# A minibinder interface on a Runella LytTR family transcriptional regulator

The binder covered a largely nonpolar patch, bordered by polar and charged side chains, where helices, strands and loops met on a LytTR family transcriptional regulator from Runella.

Target sequence, possibly a single domain of the protein: MNTQPLLTSFPASSGTHSNNSIIIPNGTRQIVIPMSQLVCMEGSGNYAYIYTSDGRRYLVSKTLKSYADILDKTVFLRVHKSWIINLAFLQDYCEDDRSLRLQGGREIAISRRRIREVCPVLRRVA

Starting minibinder, 80 residues: DEREEDRQLVQILLYAVEGFFKIDNIIKALEKRAKFFRKKYKKFVKELKKIVEEAKKGKISKKEFVKELKEELEEFLKEL

Modelled complex:
């Protein structure tokens, strides 16, 4: 039987990940979330909220920066000090408003600092 | 760099194929990106269309649809 456990080599509650999954503690159990189901992440101090494609939200005790360092940069893009998005879920980009909309309706502001860097990618992908 | 941009679009499609729950949303993602490849990569677009048509006819399950799409996208990515 080829069983790759959904748990990774990092059993810690706040930051374990596999090649394509994030492990989130849920009481005495763990939730394994494929990175392909991560819609966006919202930073909150030393914590981050992870929004998944099934409409759920998870709180993790890792900074947004720590995720920015490990996520696939061809697909995950930091657009604001408080936001990383998955480009697969990008629906619309409004350059004049410095904002974007994800599938599901969430609107996210793009920081002034990052707009030059991310605008070419957003124009191409949206 | 045009090749790097093509790889990015294919990688975005792989994430959509694996991450979207509904077949219709996967099809929309494929159709949105097909226009970028249609002129330059005709065989690739043709193969993707075959898989999409099978799904629209109800001839394959979502699991089979995702599997076939992943295989086609990964193979194309190797060529880029």
């Amino acid at each position: 039987m080829n069983t790759q456990p959904l748990l990774t080599s990092f059993p810690a509650s706040s930051g374990t990940h596999s090649n394509n999954s994030i492990i989130i503690p849920n009481g005495t159990r763990q939730i394994v979330i494929p990175m392909s189901q991560l819609v966006c992440m919202e930073g909150s101090g030393n914590y981050a909220y992870i929004y998944t494609s099934d409409g759920r939200r998870y709180l993790v005790s890792k900074t947004l920066k720590s995720y920015a360092d490990i996520l696939d940069k061809t697909v995950f893009l930091r657009v604001h000090k408080s936001w990383i998005i998955n480009l697969a879920f990008l629906q619309d980009y409004c350059e004049d408003d410095r904002s974007l909309r994800l599938q599901g309706g969430r609107e996210i502001a793009i920081s002034r600092r990052r707009i030059r860097e991310v605008c070419p990618v957003l124009r191409r992908v949206a | 760099d045009e090749r790097e941009e093509d790889r990015q679009l294919v990688q975005i499609l792989l994430y959509a194929v694996e991450g979207f729950f509904k077949i219709d949303n996967i099809i929309k993602a494929l159709e949105k990106r097909a226009k970028f490849f249609r002129k330059k990569y005709k065989k690739f677009v043709k193969e993707l269309k075959k898989i999409v048509e099978e799904a629209k006819k109800g001839k394959i399950s979502k699991k089979e649809f995702v599997k076939e799409l992943k295989e086609e996208l990964e193979e194309f990515l190797k060529e880029l």

All structures were predicted, and each effect came from comparing computed interfaces, with nothing measured. Every mutant carried substitutions in the binder and was compared with the parent, the best design up to that point.

Initially, helix 1 of the binder laid Ile12 and Tyr15 on the patch, while Glu5 and Gln8 engaged target Arg124. The following loop presented Phe20 and Phe21, and helix 2 met the target's C-terminal end.

## The loop and the face of helix 1

Phe20 to Leu with Phe21 to Asn was predicted to diminish binding sharply. In the parent, Phe20 lay against target Phe89 and Gln103, and Phe21 against target Gln37, Ser53 and Asp54. Removing both rings may have cost too much packing, although the mutant could not be placed reliably.

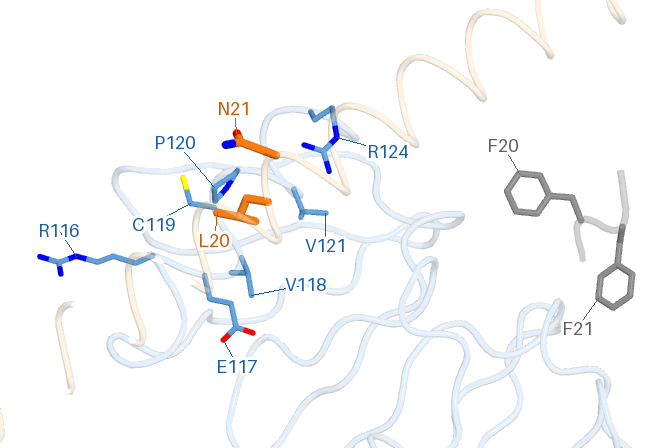
Phe20 to Leu and Phe21 to Asn overlaid on the parent's pose, with old side chains gray, new ones orange and target residues, including Val118, Pro120 and Val121, blue. Here and below, any dashes link polar atoms that lie close in one sampled model; the text goes by what most predictions agree on, which may be fewer bonds.

Gln8 to Gly with Tyr15 to Arg made the modelled interaction much weaker, leaving no trustworthy pose. Gln8 had hydrogen-bonded to target Arg124 and the Thr74 backbone. Tyr15 had rested on target Met35, Ser36, Val75 and Phe76 and hydrogen-bonded to Asp72. Glycine offered no side chain for bonding, and arginine probably suited the mostly nonpolar site poorly.

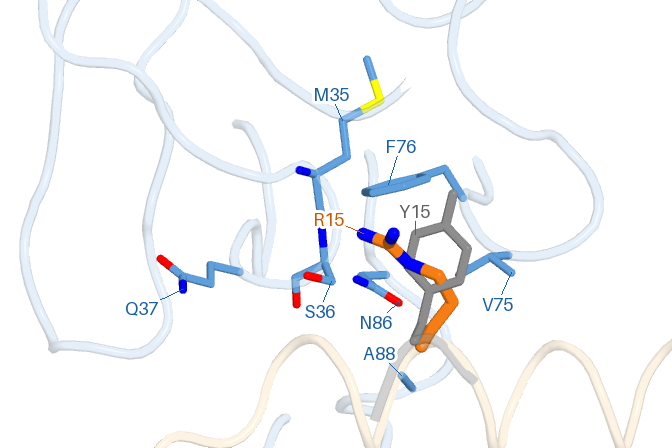
Tyr15 to Arg overlaid on the parent's pose, with target Met35, Ser36, Val75 and Phe76.

With Glu5 to Ser, Glu18 to His, Phe21 to Met and Arg33 to Tyr, the modelled interface deteriorated. Ser5 still touched target Arg124 but lacked glutamate's salt bridge, and Tyr33 in helix 2 only grazed target Val125, whose backbone arginine had bonded. New hydrogen bonds from binder His18 to target Ser18 and from binder Lys32 to that backbone apparently did not compensate.

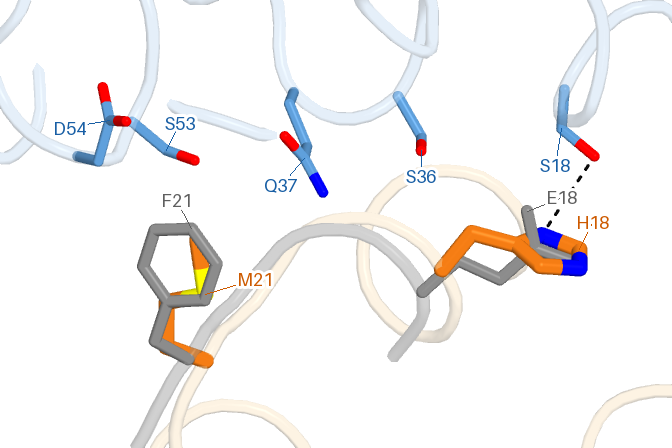
Glu18 to His and Phe21 to Met, with target Ser18, Ser53 and Asp54.

Leu9 to Pro with Phe21 to Tyr weakened the modelled interaction. Position 9 lost its light contact with target Val125, Tyr21 merely brushed target Ser53, and binder Tyr15 lost its hydrogen bond to target Asp72. Proline, lacking a backbone amide hydrogen, may have distorted helix 1.

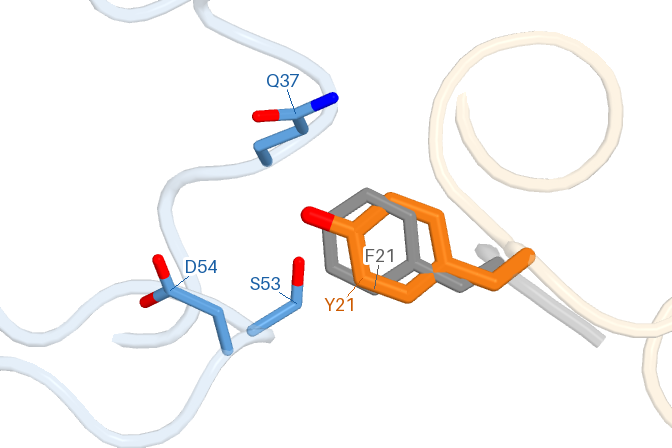
Phe21 to Tyr, with target Gln37, Ser53 and Asp54.

Gln11 to Arg with Gly19 to Asn caused a large deterioration of the modelled interface, and the binder's position became uncertain. Gln11 had leaned on target Val75, while Gly19, at the end of helix 1, had skimmed target Ser36, Gln37 and Ser53. Either site may have lacked room for a larger residue.

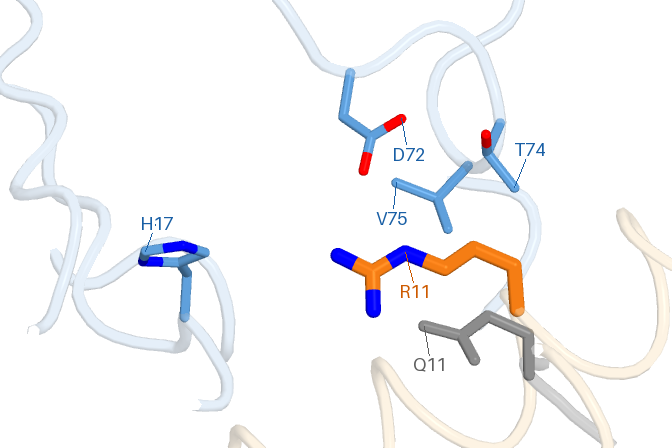
Gln11 to Arg, with target His17, Asp72, Thr74 and Val75.

Combining Gly19 to Leu with Phe21 to Asn greatly diminished predicted binding. Both original residues had faced target Gln37 and Ser53. No dependable complex emerged, but crowding at position 19 and lost packing at position 21 were plausible causes.

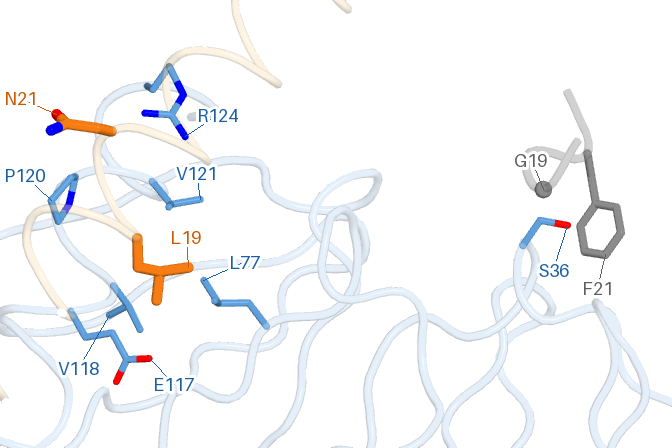
Gly19 to Leu and Phe21 to Asn overlaid on the parent's pose, with target Ser36, Leu77, Val118 and Val121.

## Helix 2 and the interface edges

When Phe20 to Leu accompanied Lys32 to Pro, the modelled interaction became far weaker and had no reliable geometry. Lys32 had rested against target Ala126. Proline could have disrupted helix 2, and leucine could not reproduce the ring-to-ring contact with target Phe89.

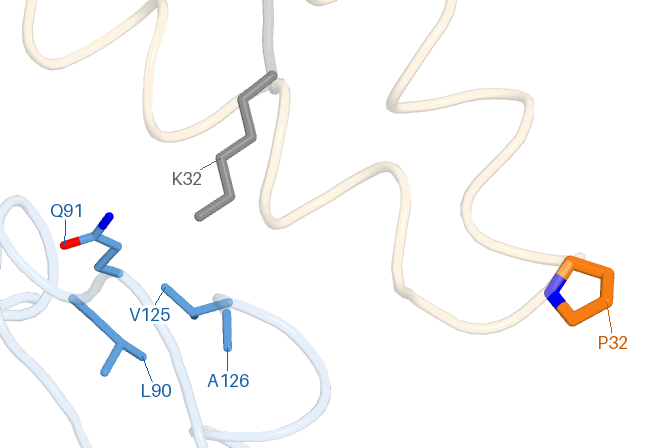
Lys32 to Pro overlaid on the parent's pose, with target Leu90, Gln91, Val125 and Ala126.

Glu5 to Arg with Arg33 to Lys was predicted to diminish binding severely, with no convincing placement. The charge reversal probably turned attraction to target Arg124 into repulsion. Lysine kept the charge at position 33 but may have lacked arginine's reach toward the backbone of target Val125.

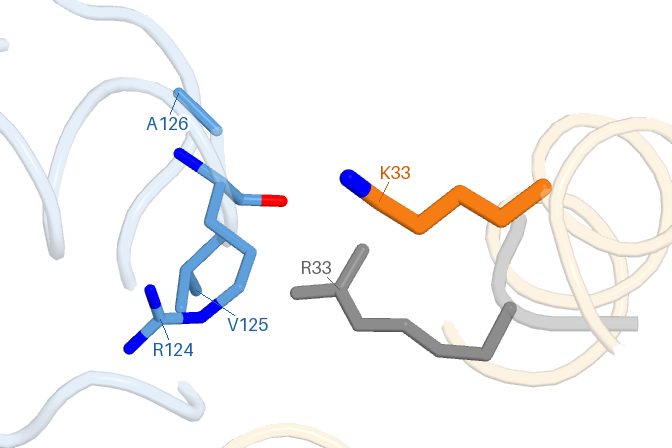
Arg33 to Lys overlaid on the parent's pose, with target Arg124, Val125 and Ala126.

After Phe21 to Leu and Asn25 to Gly, the modelled interface deteriorated greatly, and its contacts could not be assigned. Leucine replaced the ring beside target Ser53 and Asp54, whereas Asn25 had made no lasting target contact. Glycine might have loosened helix 2, but the two effects were not separated.

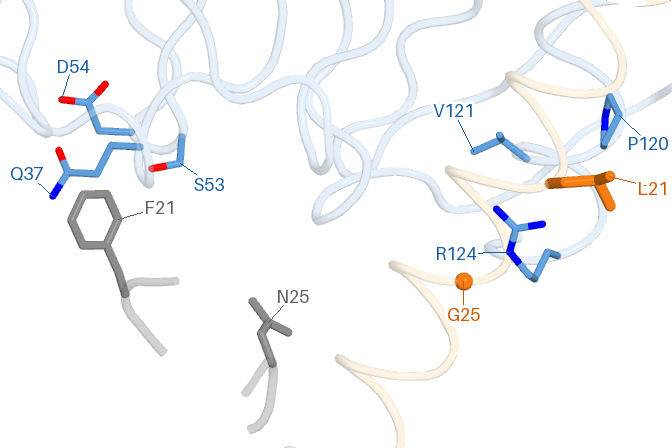
Phe21 to Leu and Asn25 to Gly overlaid on the parent's pose, with target Gln37, Ser53, Asp54 and Val121.

## The nonpolar centre and adjoining loop

The mutant carrying Ile12 to Leu, Phe21 to Asp, Lys28 to Ile and Lys40 to Gly had a weaker modelled interaction. Leu12 kept isoleucine's contacts with target Leu87, Ala88 and Val125 and added Val75. However, binder Gln11 left target Val75, and binder Tyr15 and Arg33 lost their hydrogen bonds. Asp21 scarcely reached target Ser53 and Asp54, perhaps repelled by the latter. Positions 28 and 40 stayed off the interface.

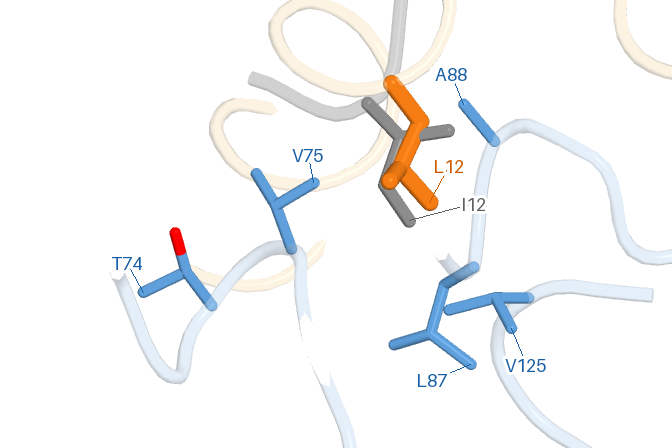
Ile12 to Leu, with target Val75, Leu87, Ala88 and Val125.

Together, Glu5 to Phe, Val17 to Arg, Gly19 to Asp and Phe21 to Tyr diminished predicted binding steeply, giving no credible pose. Val17 had not engaged the target. Phenylalanine could not keep the salt bridge to target Arg124, and aspartate probably crowded the approach to target Ser53.

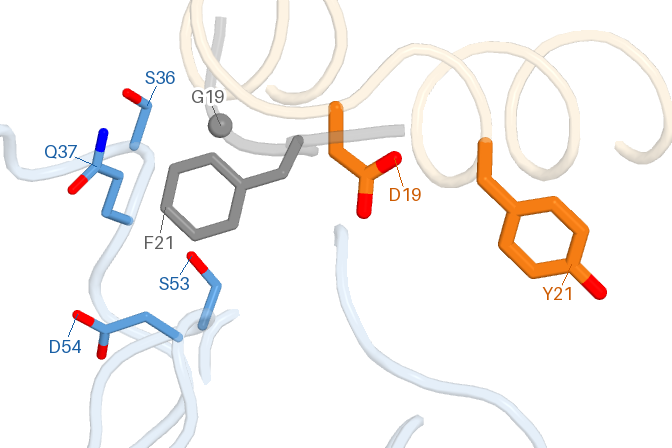
Phe21 to Tyr and Gly19 to Asp overlaid on the parent's pose, with target Ser36, Gln37, Ser53 and Asp54.

Ile12 to Leu, Tyr15 to Phe, Glu18 to Ile and Gly19 to Arg left the modelled interaction much weaker and its geometry unresolved. Glu18 had only brushed target Ser36. Phenylalanine lacked the hydroxyl for bonding to target Asp72, and arginine again put bulk at position 19, either of which may have contributed. The starting design remained the parent.

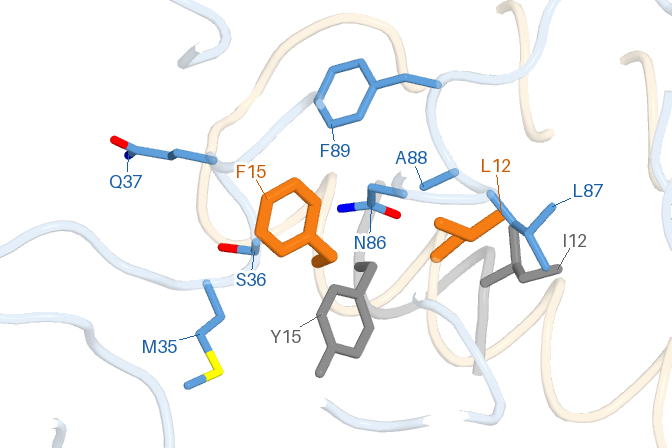
Tyr15 to Phe and Ile12 to Leu overlaid on the parent's pose, with target Met35, Ser36, Leu87 and Ala88.

Phe20 to Gln with Phe21 to Met was predicted to boost binding, and this mutant became the parent. Gln20 still lay against target Phe89 and now hydrogen-bonded to target Gln103, while Met21 retained packing only on target Ser53. Glutamine's amide seemed a good match for this partly polar edge, though neither substitution was tested alone.

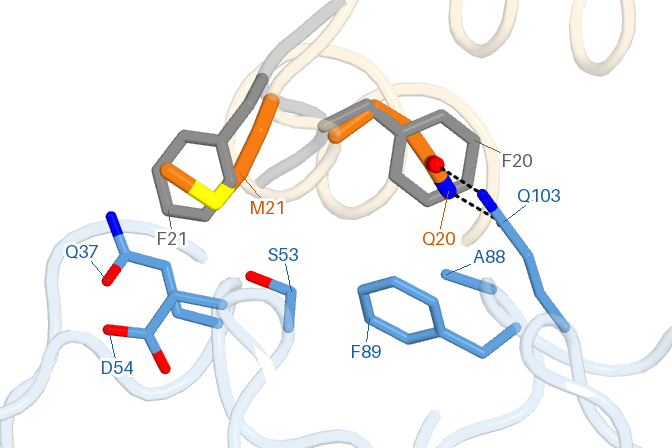
Phe20 to Gln and Phe21 to Met, with target Ser53, Asp54, Phe89 and Gln103.

With Glu5 to Asp, Met21 to Leu, Lys22 to Ser and Phe36 to Leu, the modelled interaction grew stronger, and all were carried forward. Asp5 preserved the salt bridge to target Arg124, Leu21 reached target Asp54 as well as Ser53, and position 22 remained uninvolved. In helix 2, Leu36 settled on target Val125, whereas phenylalanine had grazed target Arg124, and binder Arg33 gained a hydrogen bond to the backbone of target Leu90. That helix may therefore have seated more snugly.

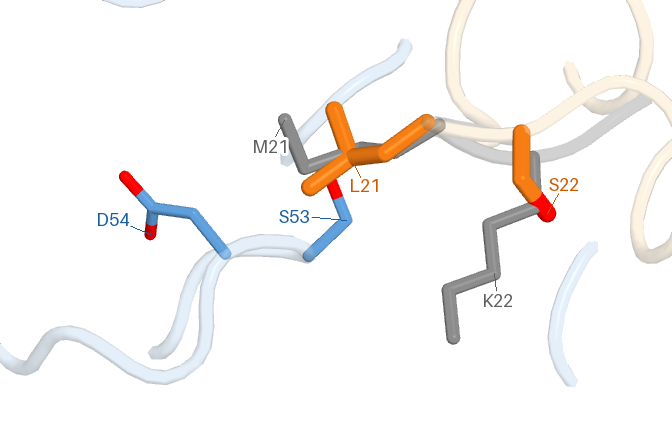
Met21 to Leu and Lys22 to Ser, with target Ser53 and Asp54.

## The binder's body and contact helices

Leu30 to Val with Ile60 to Lys improved the modelled interface, giving a new parent. Neither position, in helix 2 and a later loop respectively, held a target contact before or after, so direct contacts did not explain the gain. Elsewhere, binder Gln11 gained a hydrogen bond to target Asp72 and binder Arg33 to the backbone of target Ala88, while binder Gln20 left target Phe89. The binder may have shifted subtly.

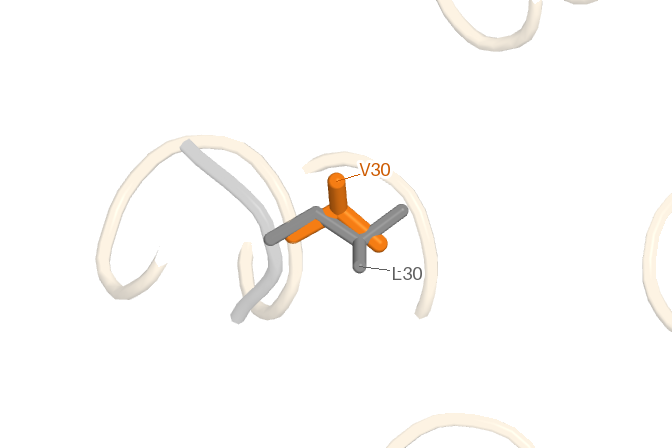
Leu30 to Val, with no target residue near enough to be drawn.

Introducing Tyr15 to Asp, Leu21 to Asp, Ser22 to Phe and Leu36 to Phe made the modelled interaction far weaker, with no secure placement. Tyr15 had spanned target Ser18, Met35, Ser36, Asp72, Val75 and Phe76. The aspartates probably sacrificed packing and brought negative charge toward target Asp72 and Asp54. Leucine's fit on target Val125 was also given up, while Ser22 had no steady contact to lose.

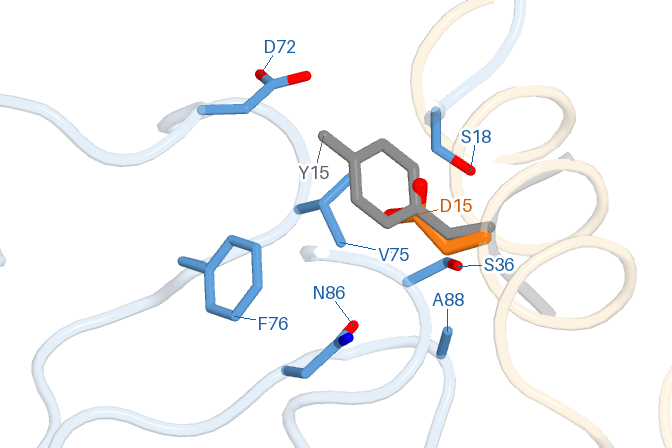
Tyr15 to Asp overlaid on the parent's pose, with target Ser36, Asp72, Val75 and Phe76.

Leu14 to Gln with Glu18 to Pro was predicted to diminish binding greatly, and the pose became unreliable. Leu14 had lightly touched target Thr16 and Ser18, and in this parent Glu18 hydrogen-bonded to that serine. Proline removed the bonding side chain and probably disturbed helix 1.

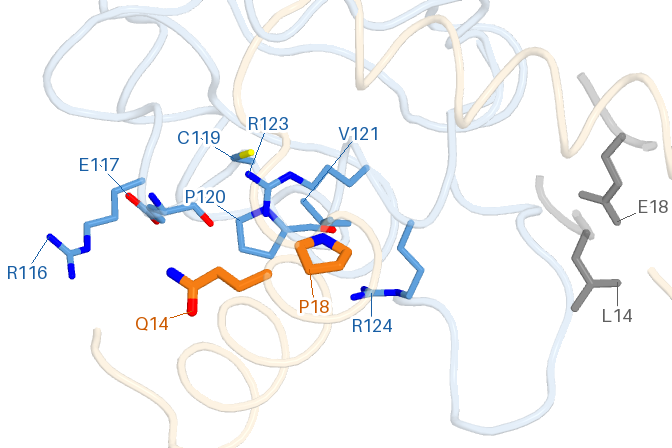
Glu18 to Pro and Leu14 to Gln overlaid on the parent's pose, with target Glu117, Pro120, Val121 and Arg124.

## The whole interface

The best design combined Glu5 to Asp, Phe20 to Gln, Phe21 to Leu, Lys22 to Ser, Leu30 to Val, Phe36 to Leu and Ile60 to Lys. Its interface was predicted with confidence, and its modelled interaction was much stronger than that of the starting design.

Final sequence: DEREDDRQLVQILLYAVEGQLSIDNIIKAVEKRAKLFRKKYKKFVKELKKIVEEAKKGKKSKKEFVKELKEELEEFLKEL

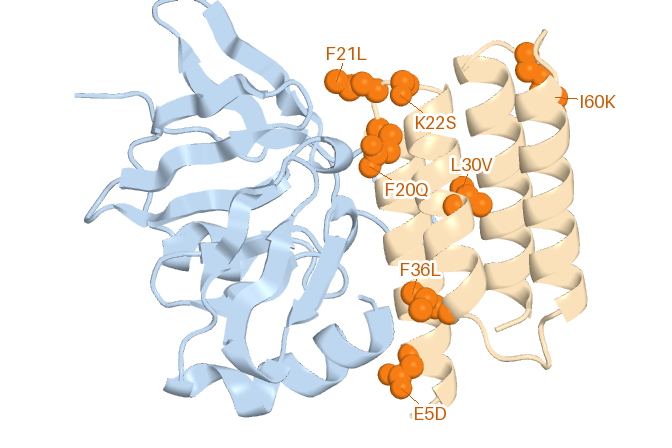
The final complex, with the target pale blue, the binder pale orange and side chains that differ from the start as orange spheres.

The predictions favored a nonpolar centre on helix 1: Leu9 on target Val125, Ile12 on target Leu87, Ala88 and Val125, and Tyr15 covering target Met35, Val75 and Phe76 while bonding to Asp72. Around it they favored an acid at position 5 for target Arg124, and hydrogen-bonding side chains at positions 8, 11, 18 and 20 for target Thr74, Asp72, Ser18 and Gln103, respectively. The preferred binder kept Gly19, whose backbone bonded to target Ser53, and used medium-sized nonpolar side chains at positions 21 and 36. On helix 2, Lys32 bonded to the target backbone at Gln91, and Arg33 did so at Leu87, Ala88 and Leu90.

The predictions disfavored mutants with proline or new glycine in the helices, a side chain at position 19, no acid at position 5, a replacement for Tyr15 or Arg33, or aspartate, asparagine or tyrosine at position 21. Because substitutions always came in groups, each of these preferences remained an inference.